Substitutions in a nanobody against a ureidoglycine aminohydrolase cupin domain

The target is an (S)-ureidoglycine aminohydrolase cupin domain-containing protein from Pseudomonadota.

Target sequence: MTIQKFADVTTAELPSLDLPGIDALMKDFATQGTSGAPITFGMFRMSSGEPLAYDYEFDEYKLVLEGEIDVKDESGTTTTFTTGDVIQFAKGDKVVFSSASTGLAFYVAQR

Starting nanobody, numbered sequentially along the chain: DVQLQASGGGSVQAGGSLRLSCVASQNIFSNYVVGWYRQVPGSQRERVALIYSDKTWYAGSVEGRFTISRDNAKNSIYLQMNNLKPEDSAVYYCRASLGSDYWGQGTQVTVSS

Predicted starting complex, target first:
Amino acid sequence: MTIQKFADVTTAELPSLDLPGIDALMKDFATQGTSGAPITFGMFRMSSGEPLAYDYEFDEYKLVLEGEIDVKDESGTTTTFTTGDVIQFAKGDKVVFSSASTGLAFYVAQR
Amino acid sequence: DVQLQASGGGSVQAGGSLRLSCVASQNIFSNYVVGWYRQVPGSQRERVALIYSDKTWYAGSVEGRFTISRDNAKNSIYLQMNNLKPEDSAVYYCRASLGSDYWGQGTQVTVSS
Repeated sequence: MTIQKFADVTTAELPSLDLPGIDALMKDFATQGTSGAPITFGMFRMSSGEPLAYDYEFDEYKLVLEGEIDVKDESGTTTTFTTGDVIQFAKGDKVVFSSASTGLAFYVAQR
Repeated sequence: DVQLQASGGGSVQAGGSLRLSCVASQNIFSNYVVGWYRQVPGSQRERVALIYSDKTWYAGSVEGRFTISRDNAKNSIYLQMNNLKPEDSAVYYCRASLGSDYWGQGTQVTVSS
């Protein structure tokens, strides 16, 4: 194990999920750790458009770096997260992402 | 690394059917955006059919004729192609994407008039 730098991740171009009507960009930058406890970090941008449904099969934290990301849970409650907010997702959570404008988040996931 | 293996292409007359298969080396299809793209020489790959979460999407040119399905127990997705037309001729690629992007090697579909 060595210290490594991943420069400029907050301004990197992010590829589209390429889902019609859904404006979501996402890139995993690195996975660390081997069998049993992998950890991946990346960047996610959700913008206005059709919402993105997602079923979590792993634990994850997202830190919102700019803008706003809305998350609707299974109860139908939508919470808005803005710059500086952290979102916790647990394995088994079913959520819907949206944004009234655009929001950028750094994430770390156990996968 | 994850590998996707596409198969099931071939030659068929217009009006015929083919079923494409894509097998992943690891269990990734349950959470990823997965689907089929196609490409003719000189053009960009175009979306054909997608599955994400419990939703499907089809290009207008294939809707009603093609059906995508997923079998997570076999780490596989399929594309049932019915009533094939010459304009469906292309190399078909399977794809799985969630922050990381995986493509199959492609399988040729040729539909003769």

All structures and binding outcomes here are computed predictions, with no measurements behind them.

The first mutant combines Y52W and S53Q in CDR2 with L98I in CDR3, and it ranks lower than the starting baseline. Trp52 keeps the target's Leu19 but loses Leu52, while Gln53 gains a hydrogen bond to the target's Asp55 backbone. Ile98 leaves the target's Met26 and Tyr54 for Arg111. The salt bridge from binder Arg95 to target Asp18 also goes, as does the hydrogen bond from binder Ser100 to target Asp28. No single substitution can be blamed.

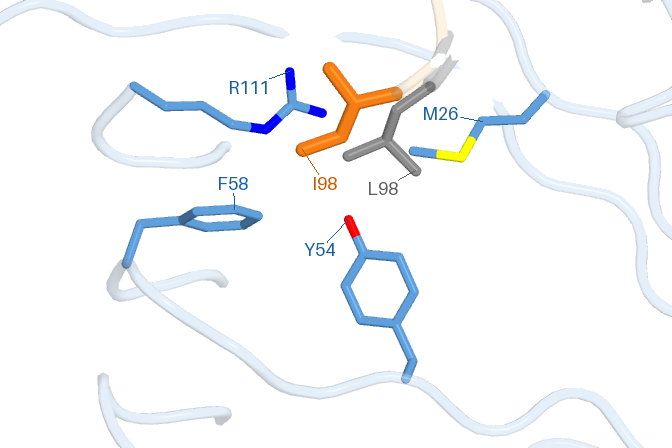
L98I near target Met26, Tyr54, Phe58 and Arg111, with the old side chain gray, the new one orange and target residues blue. Only one of the repeated predictions is pictured each time, with dashes for its possible hydrogen bonds; a bond that most other predictions lack is treated as absent in the text.

G99L, in CDR3, is expected to hurt badly. Gly99 makes a backbone-to-backbone hydrogen bond with the target's Asp28, whereas leucine lies against the target's Phe58 and Arg111. Binder Leu98 and Ser100 also lose their hold on Met26 and Asp28, respectively. Close backbone pairing probably leaves little room for a side chain.

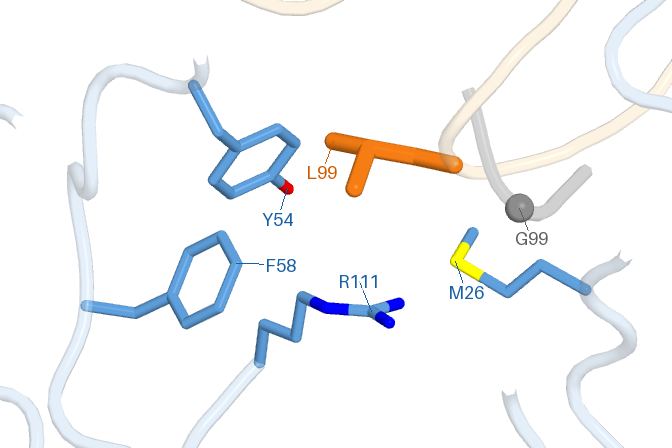
G99L with target Met26, Tyr54, Phe58 and Arg111, the old binder overlaid on the new pose.

With G99N, computed binding again drops sharply. The mutant cannot be placed reliably on the target, so its contacts are unknown. Polar and nonpolar replacements both fare poorly, which suggests that glycine's size or backbone freedom matters.

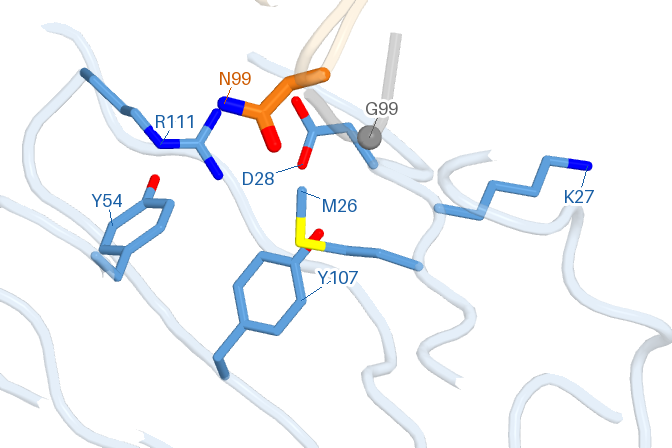
G99N near target Met26, Lys27, Asp28, Tyr54 and Arg111.

S100K, next along CDR3, is predicted to be neutral. Serine's hydrogen bond to the target's Asp28 disappears, and lysine finds no lasting partner despite that nearby negative charge. The bond seems dispensable here.

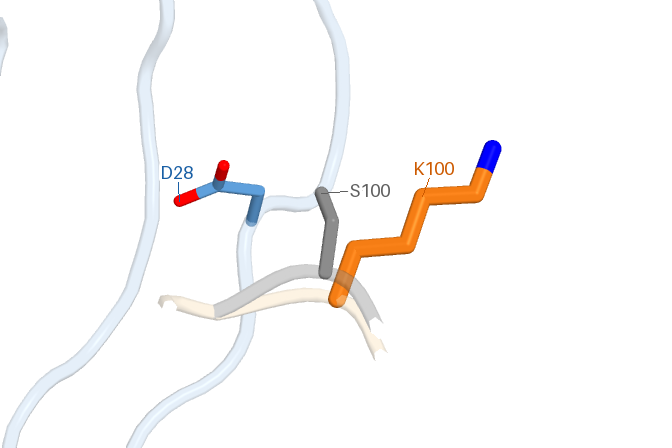
S100K beside target Asp28.

V33P, in CDR1, is a predicted gain and becomes the baseline. Like valine, proline rests against the target's Leu19, so the differences lie elsewhere. Binder Tyr52 trades the target's Leu52 for Pro20, binder Ser53 hydrogen-bonds to the Ala53 backbone, and binder Leu98 reaches Leu17. Proline may restrain the backbone in a shape that seats these other residues better.

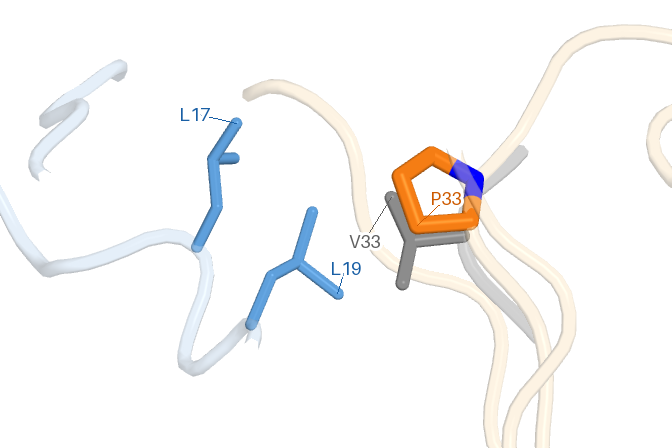
V33P with target Leu17 and Leu19.

N31I, also in CDR1, ranks far lower. In this baseline, Asn31 hydrogen-bonds to the target's Tyr54 and touches Glu57. Isoleucine has no polar group and settles against Phe58 and Arg111 instead. Binder Tyr52 loses the target's Pro20 and Ile22, and binder Ser53 loses its new hydrogen bond, so the cost may come partly from unseating CDR2.

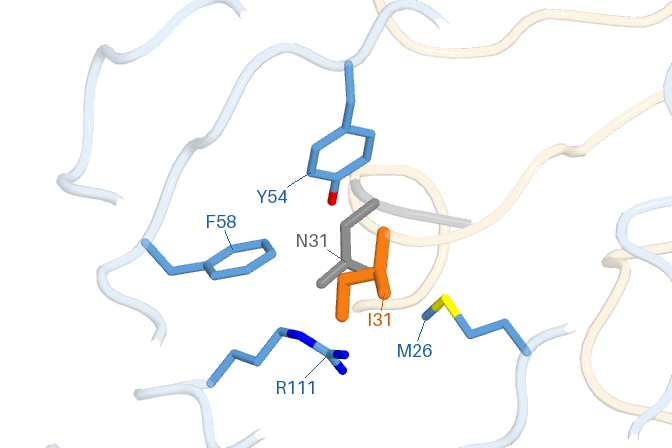
N31I with target Met26, Tyr54, Phe58 and Arg111, the old binder superimposed on the new pose.

Y52R is predicted to be strongly deleterious. The CDR2 tyrosine covers the target's Leu19, Pro20 and Ile22 and hydrogen-bonds to the Pro20 backbone. Arginine retains only Leu19, and a flexible, charged chain is probably a poor substitute for a ring on this hydrophobic loop.

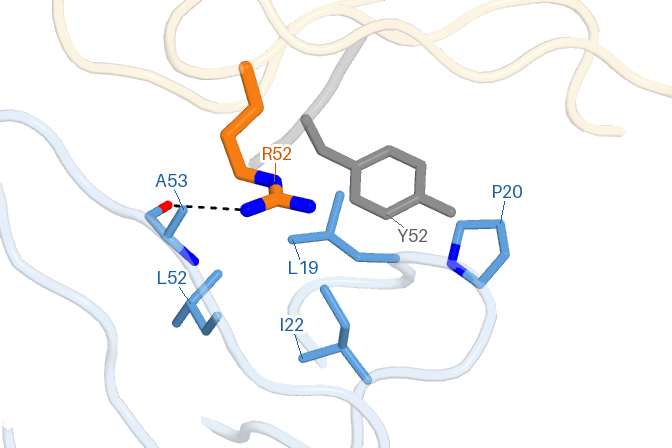
Y52R with target Leu19, Pro20, Ile22, Leu52 and Ala53.

Together, N31I, S97V and L98F are expected to help, and all three enter the baseline. Ile31 lies against the target's Phe58 and hydrogen-bonds to Tyr54 through its backbone. In CDR3, Val97 makes firm contact with the target's Leu17, which serine only grazed. Phe98 gives up Leu17, keeps Met26 and Tyr54, and adds Arg111, whose charged group can interact favorably with an aromatic ring. Binder Ser53 switches its hydrogen bond to the target's Asp55, and binder Lys55 meets Ala53. Since N31I alone was a large predicted loss, either its effect depends on the CDR3 substitutions or they outweigh it.

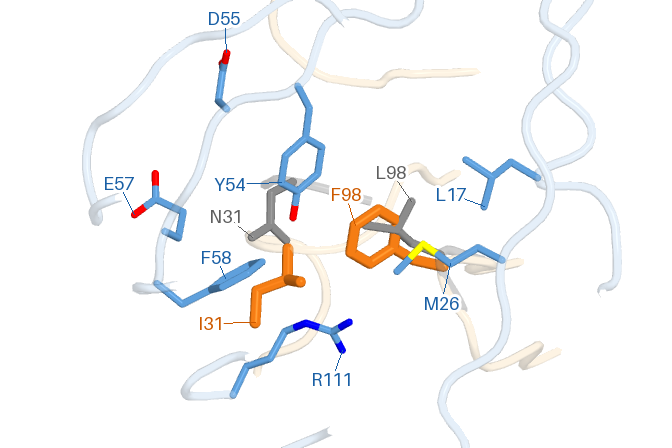
L98F and N31I with target Leu17, Met26, Tyr54, Glu57, Phe58 and Arg111.

The combination of I31V, Y52V and G99W ranks much lower, and the binder shifts on the target. Val31 moves to the target's Asp55 and Glu57, while Val52 loses Leu19 and hardly reaches Ile22. Trp99 abandons the backbone bond to Asp28 for contact with Phe58. That echoes G99L, although the effects cannot be separated.

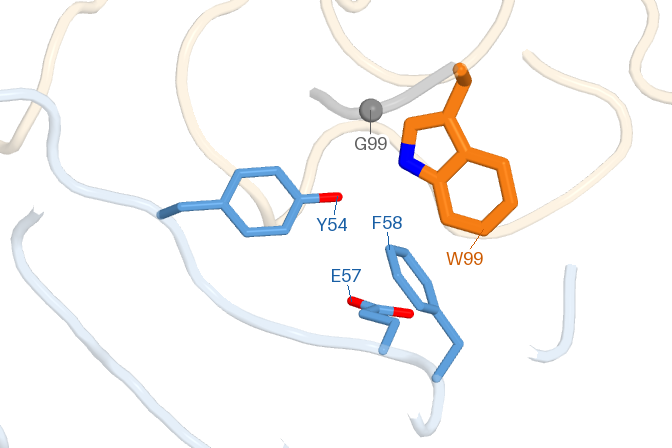
G99W with target Tyr54, Glu57 and Phe58, the old binder overlaid on the new pose.

For Y52F, G99P and S100Y together, computed binding goes down steeply. Phe52, lacking tyrosine's hydroxyl, keeps the target's Leu19 but swaps Ile22 for Leu52 and Tyr54. Pro99 has no backbone NH to donate, and the bond to the target's Asp28 is gone. Tyr100 finds no stable partner. The earlier results at position 99 make proline a plausible culprit, but it is not isolated.

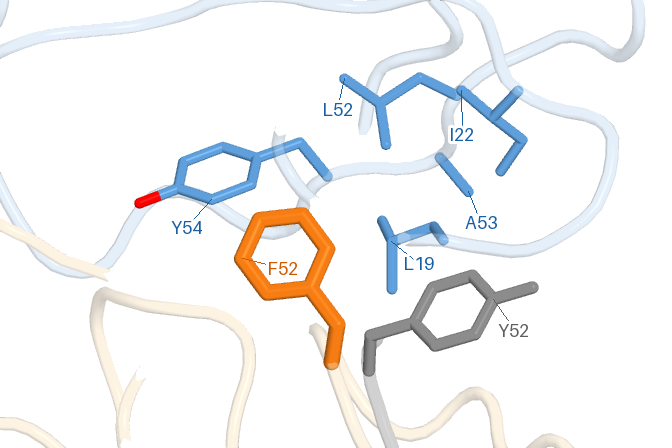
Y52F with target Leu19, Ile22, Leu52, Ala53 and Tyr54.

Y32L in CDR1, L50V in CDR2 and F98R in CDR3 add up to a large predicted loss. Position 32 stays marginal, brushing the target's Tyr54 instead of Asp28, and the shorter Val50 loses Pro20. Arg98 replaces the ring's contacts with a positive charge close to the target's Arg111, where repulsion is likely. Binder Gly99 also loses its backbone bond.

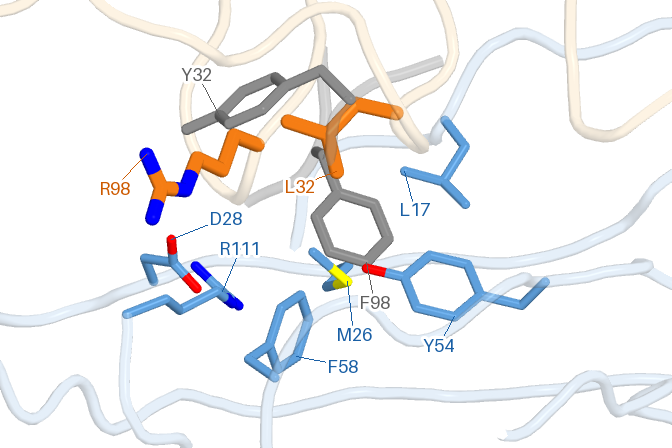
F98R and Y32L with target Leu17, Met26, Asp28, Tyr54, Phe58 and Arg111.

S100T is expected to hurt considerably. In this baseline, serine only skims the target's Asp28, and threonine does the same. The contacts do not explain the result.

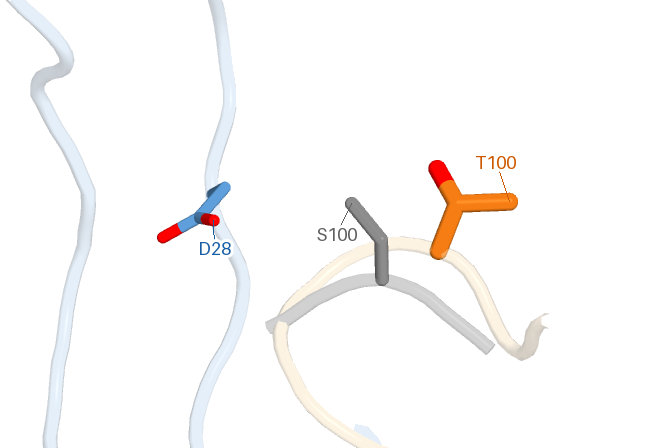
S100T beside target Asp28.

A mutant carrying Y52T, K55P and S100K ranks far below the baseline. It has no trustworthy placement on the target. The CDR2 substitutions remove the tyrosine that covered the target's Leu19 and Ile22 and the lysine that met Ala53. They are the likelier causes, since S100K was predicted neutral, though in an earlier background.

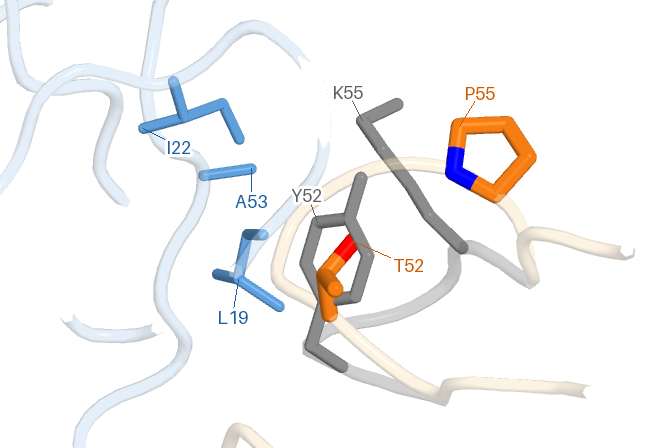
Y52T and K55P with target Leu19, Ile22 and Ala53, the mutant superimposed on the earlier design's pose.

F98V sends computed binding far down. Phenylalanine spans the target's Met26, Tyr54 and Arg111, while valine makes no consistent contact. Binder Tyr32 takes up Met26 and Asp28, but CDR2 loses contact with the target's Pro20, Ile22 and Ala53. Valine appears too short to anchor CDR3 here.

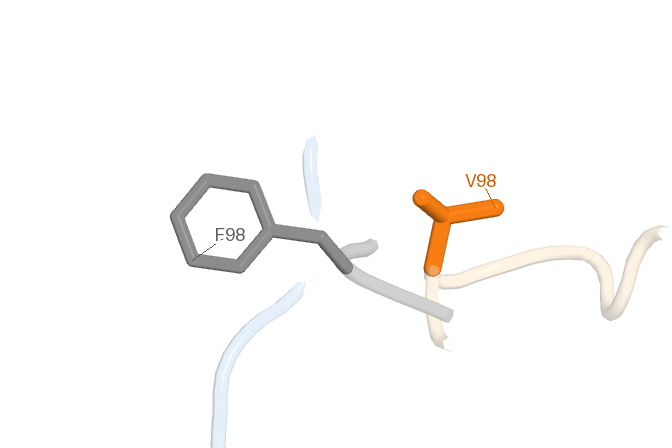
F98V, with the old binder overlaid on the new pose and no target residue near enough to draw.

V34A, in CDR1, is predicted to be beneficial and joins the baseline. Neither residue has a persistent contact with the target, so the contacts offer no explanation. An indirect effect on the nanobody's own packing is possible.

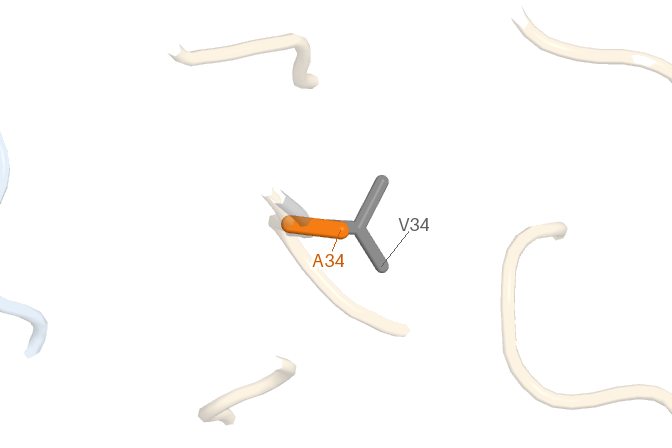
V34A, with no target residue near enough to draw.

S53R, in CDR2, is a major predicted loss. Arginine keeps the contact with the target's Ala53 and turns serine's hydrogen bond to Asp55 into a salt bridge. However, binder Ile31 loses the target's Tyr54 and Phe58, and framework Arg47 loses its hydrogen bond to the Asp18 backbone. Accommodating the long side chain seems to cost more than the charge pair returns.

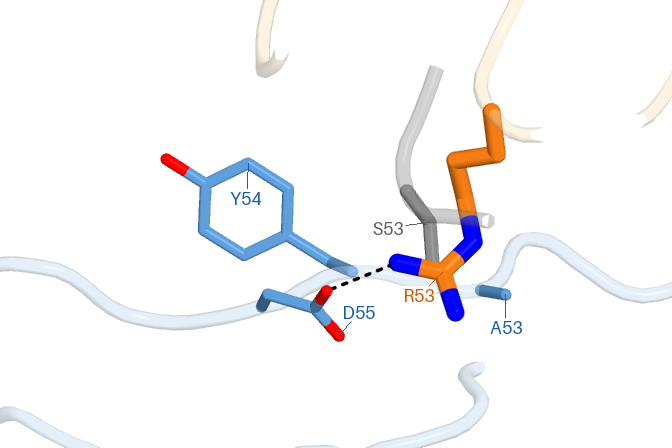
S53R with target Ala53, Tyr54 and Asp55.

With Y32K, computed binding falls a long way. The CDR1 tyrosine makes only glancing contact with the target's Asp28, and lysine ends up near the target's Arg111. Repulsion between the positive charges is a likely cause.

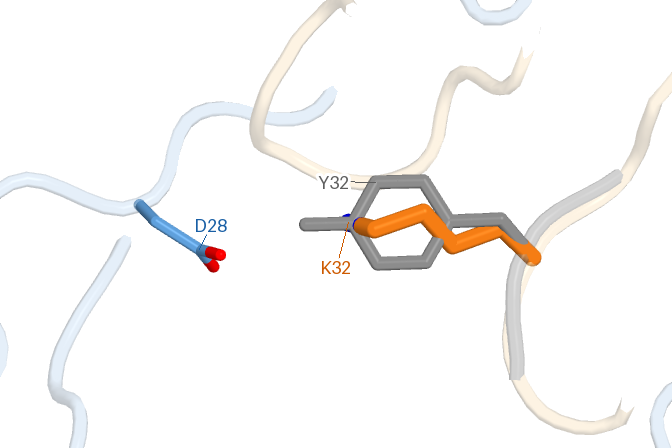
Y32K near target Asp28.

The best design overall carries N31I, V33P, V34A, S97V and L98F. It ranks far higher than the start, and its interface is predicted with confidence.

Final sequence: DVQLQASGGGSVQAGGSLRLSCVASQNIFSIYPAGWYRQVPGSQRERVALIYSDKTWYAGSVEGRFTISRDNAKNSIYLQMNNLKPEDSAVYYCRAVFGSDYWGQGTQVTVSS

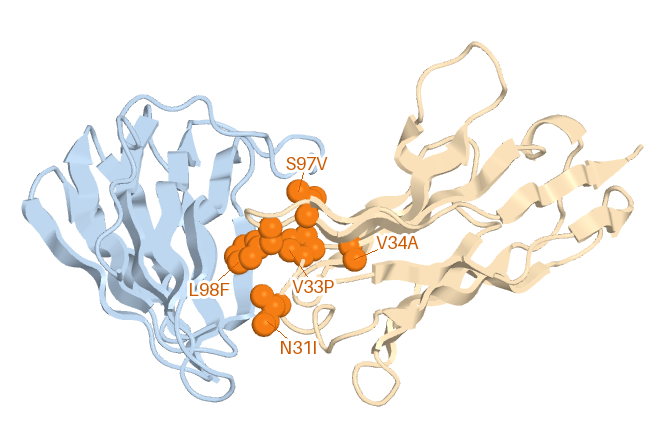
The final complex, with the target pale blue, the binder pale orange and the side chains that differ from the start as orange spheres.

The predictions favor hydrophobic cover for the target's loop from Leu17 to Ile22. Binder Val97 meets Leu17, Pro33, Leu50 and Tyr52 gather around Leu19, Leu50 and Trp57 meet Pro20, and Tyr52 extends to Ile22. The loop's acidic Asp18 is held by binder Tyr37, Arg47 and Arg95, which were never substituted.

On the neighboring surface, the predictions favor a large hydrophobic residue at binder position 98, with phenylalanine spanning the target's Met26, Tyr54 and Arg111. They also favor glycine at 99 for backbone pairing with Asp28, and a small hydrogen-bonding serine at 53 for Asp55. Binder Ile31 against Phe58 is supported only alongside Val97 and Phe98, and alanine at 34 is preferred without touching the target.

The substitutions to avoid, on these predictions, are those that replace binder Gly99 or Tyr52, shrink position 98, put arginine at 53, or bring positive charge near the target's Arg111 from positions 32 or 98. Threonine at 100 is also disfavored, for reasons the contacts do not reveal.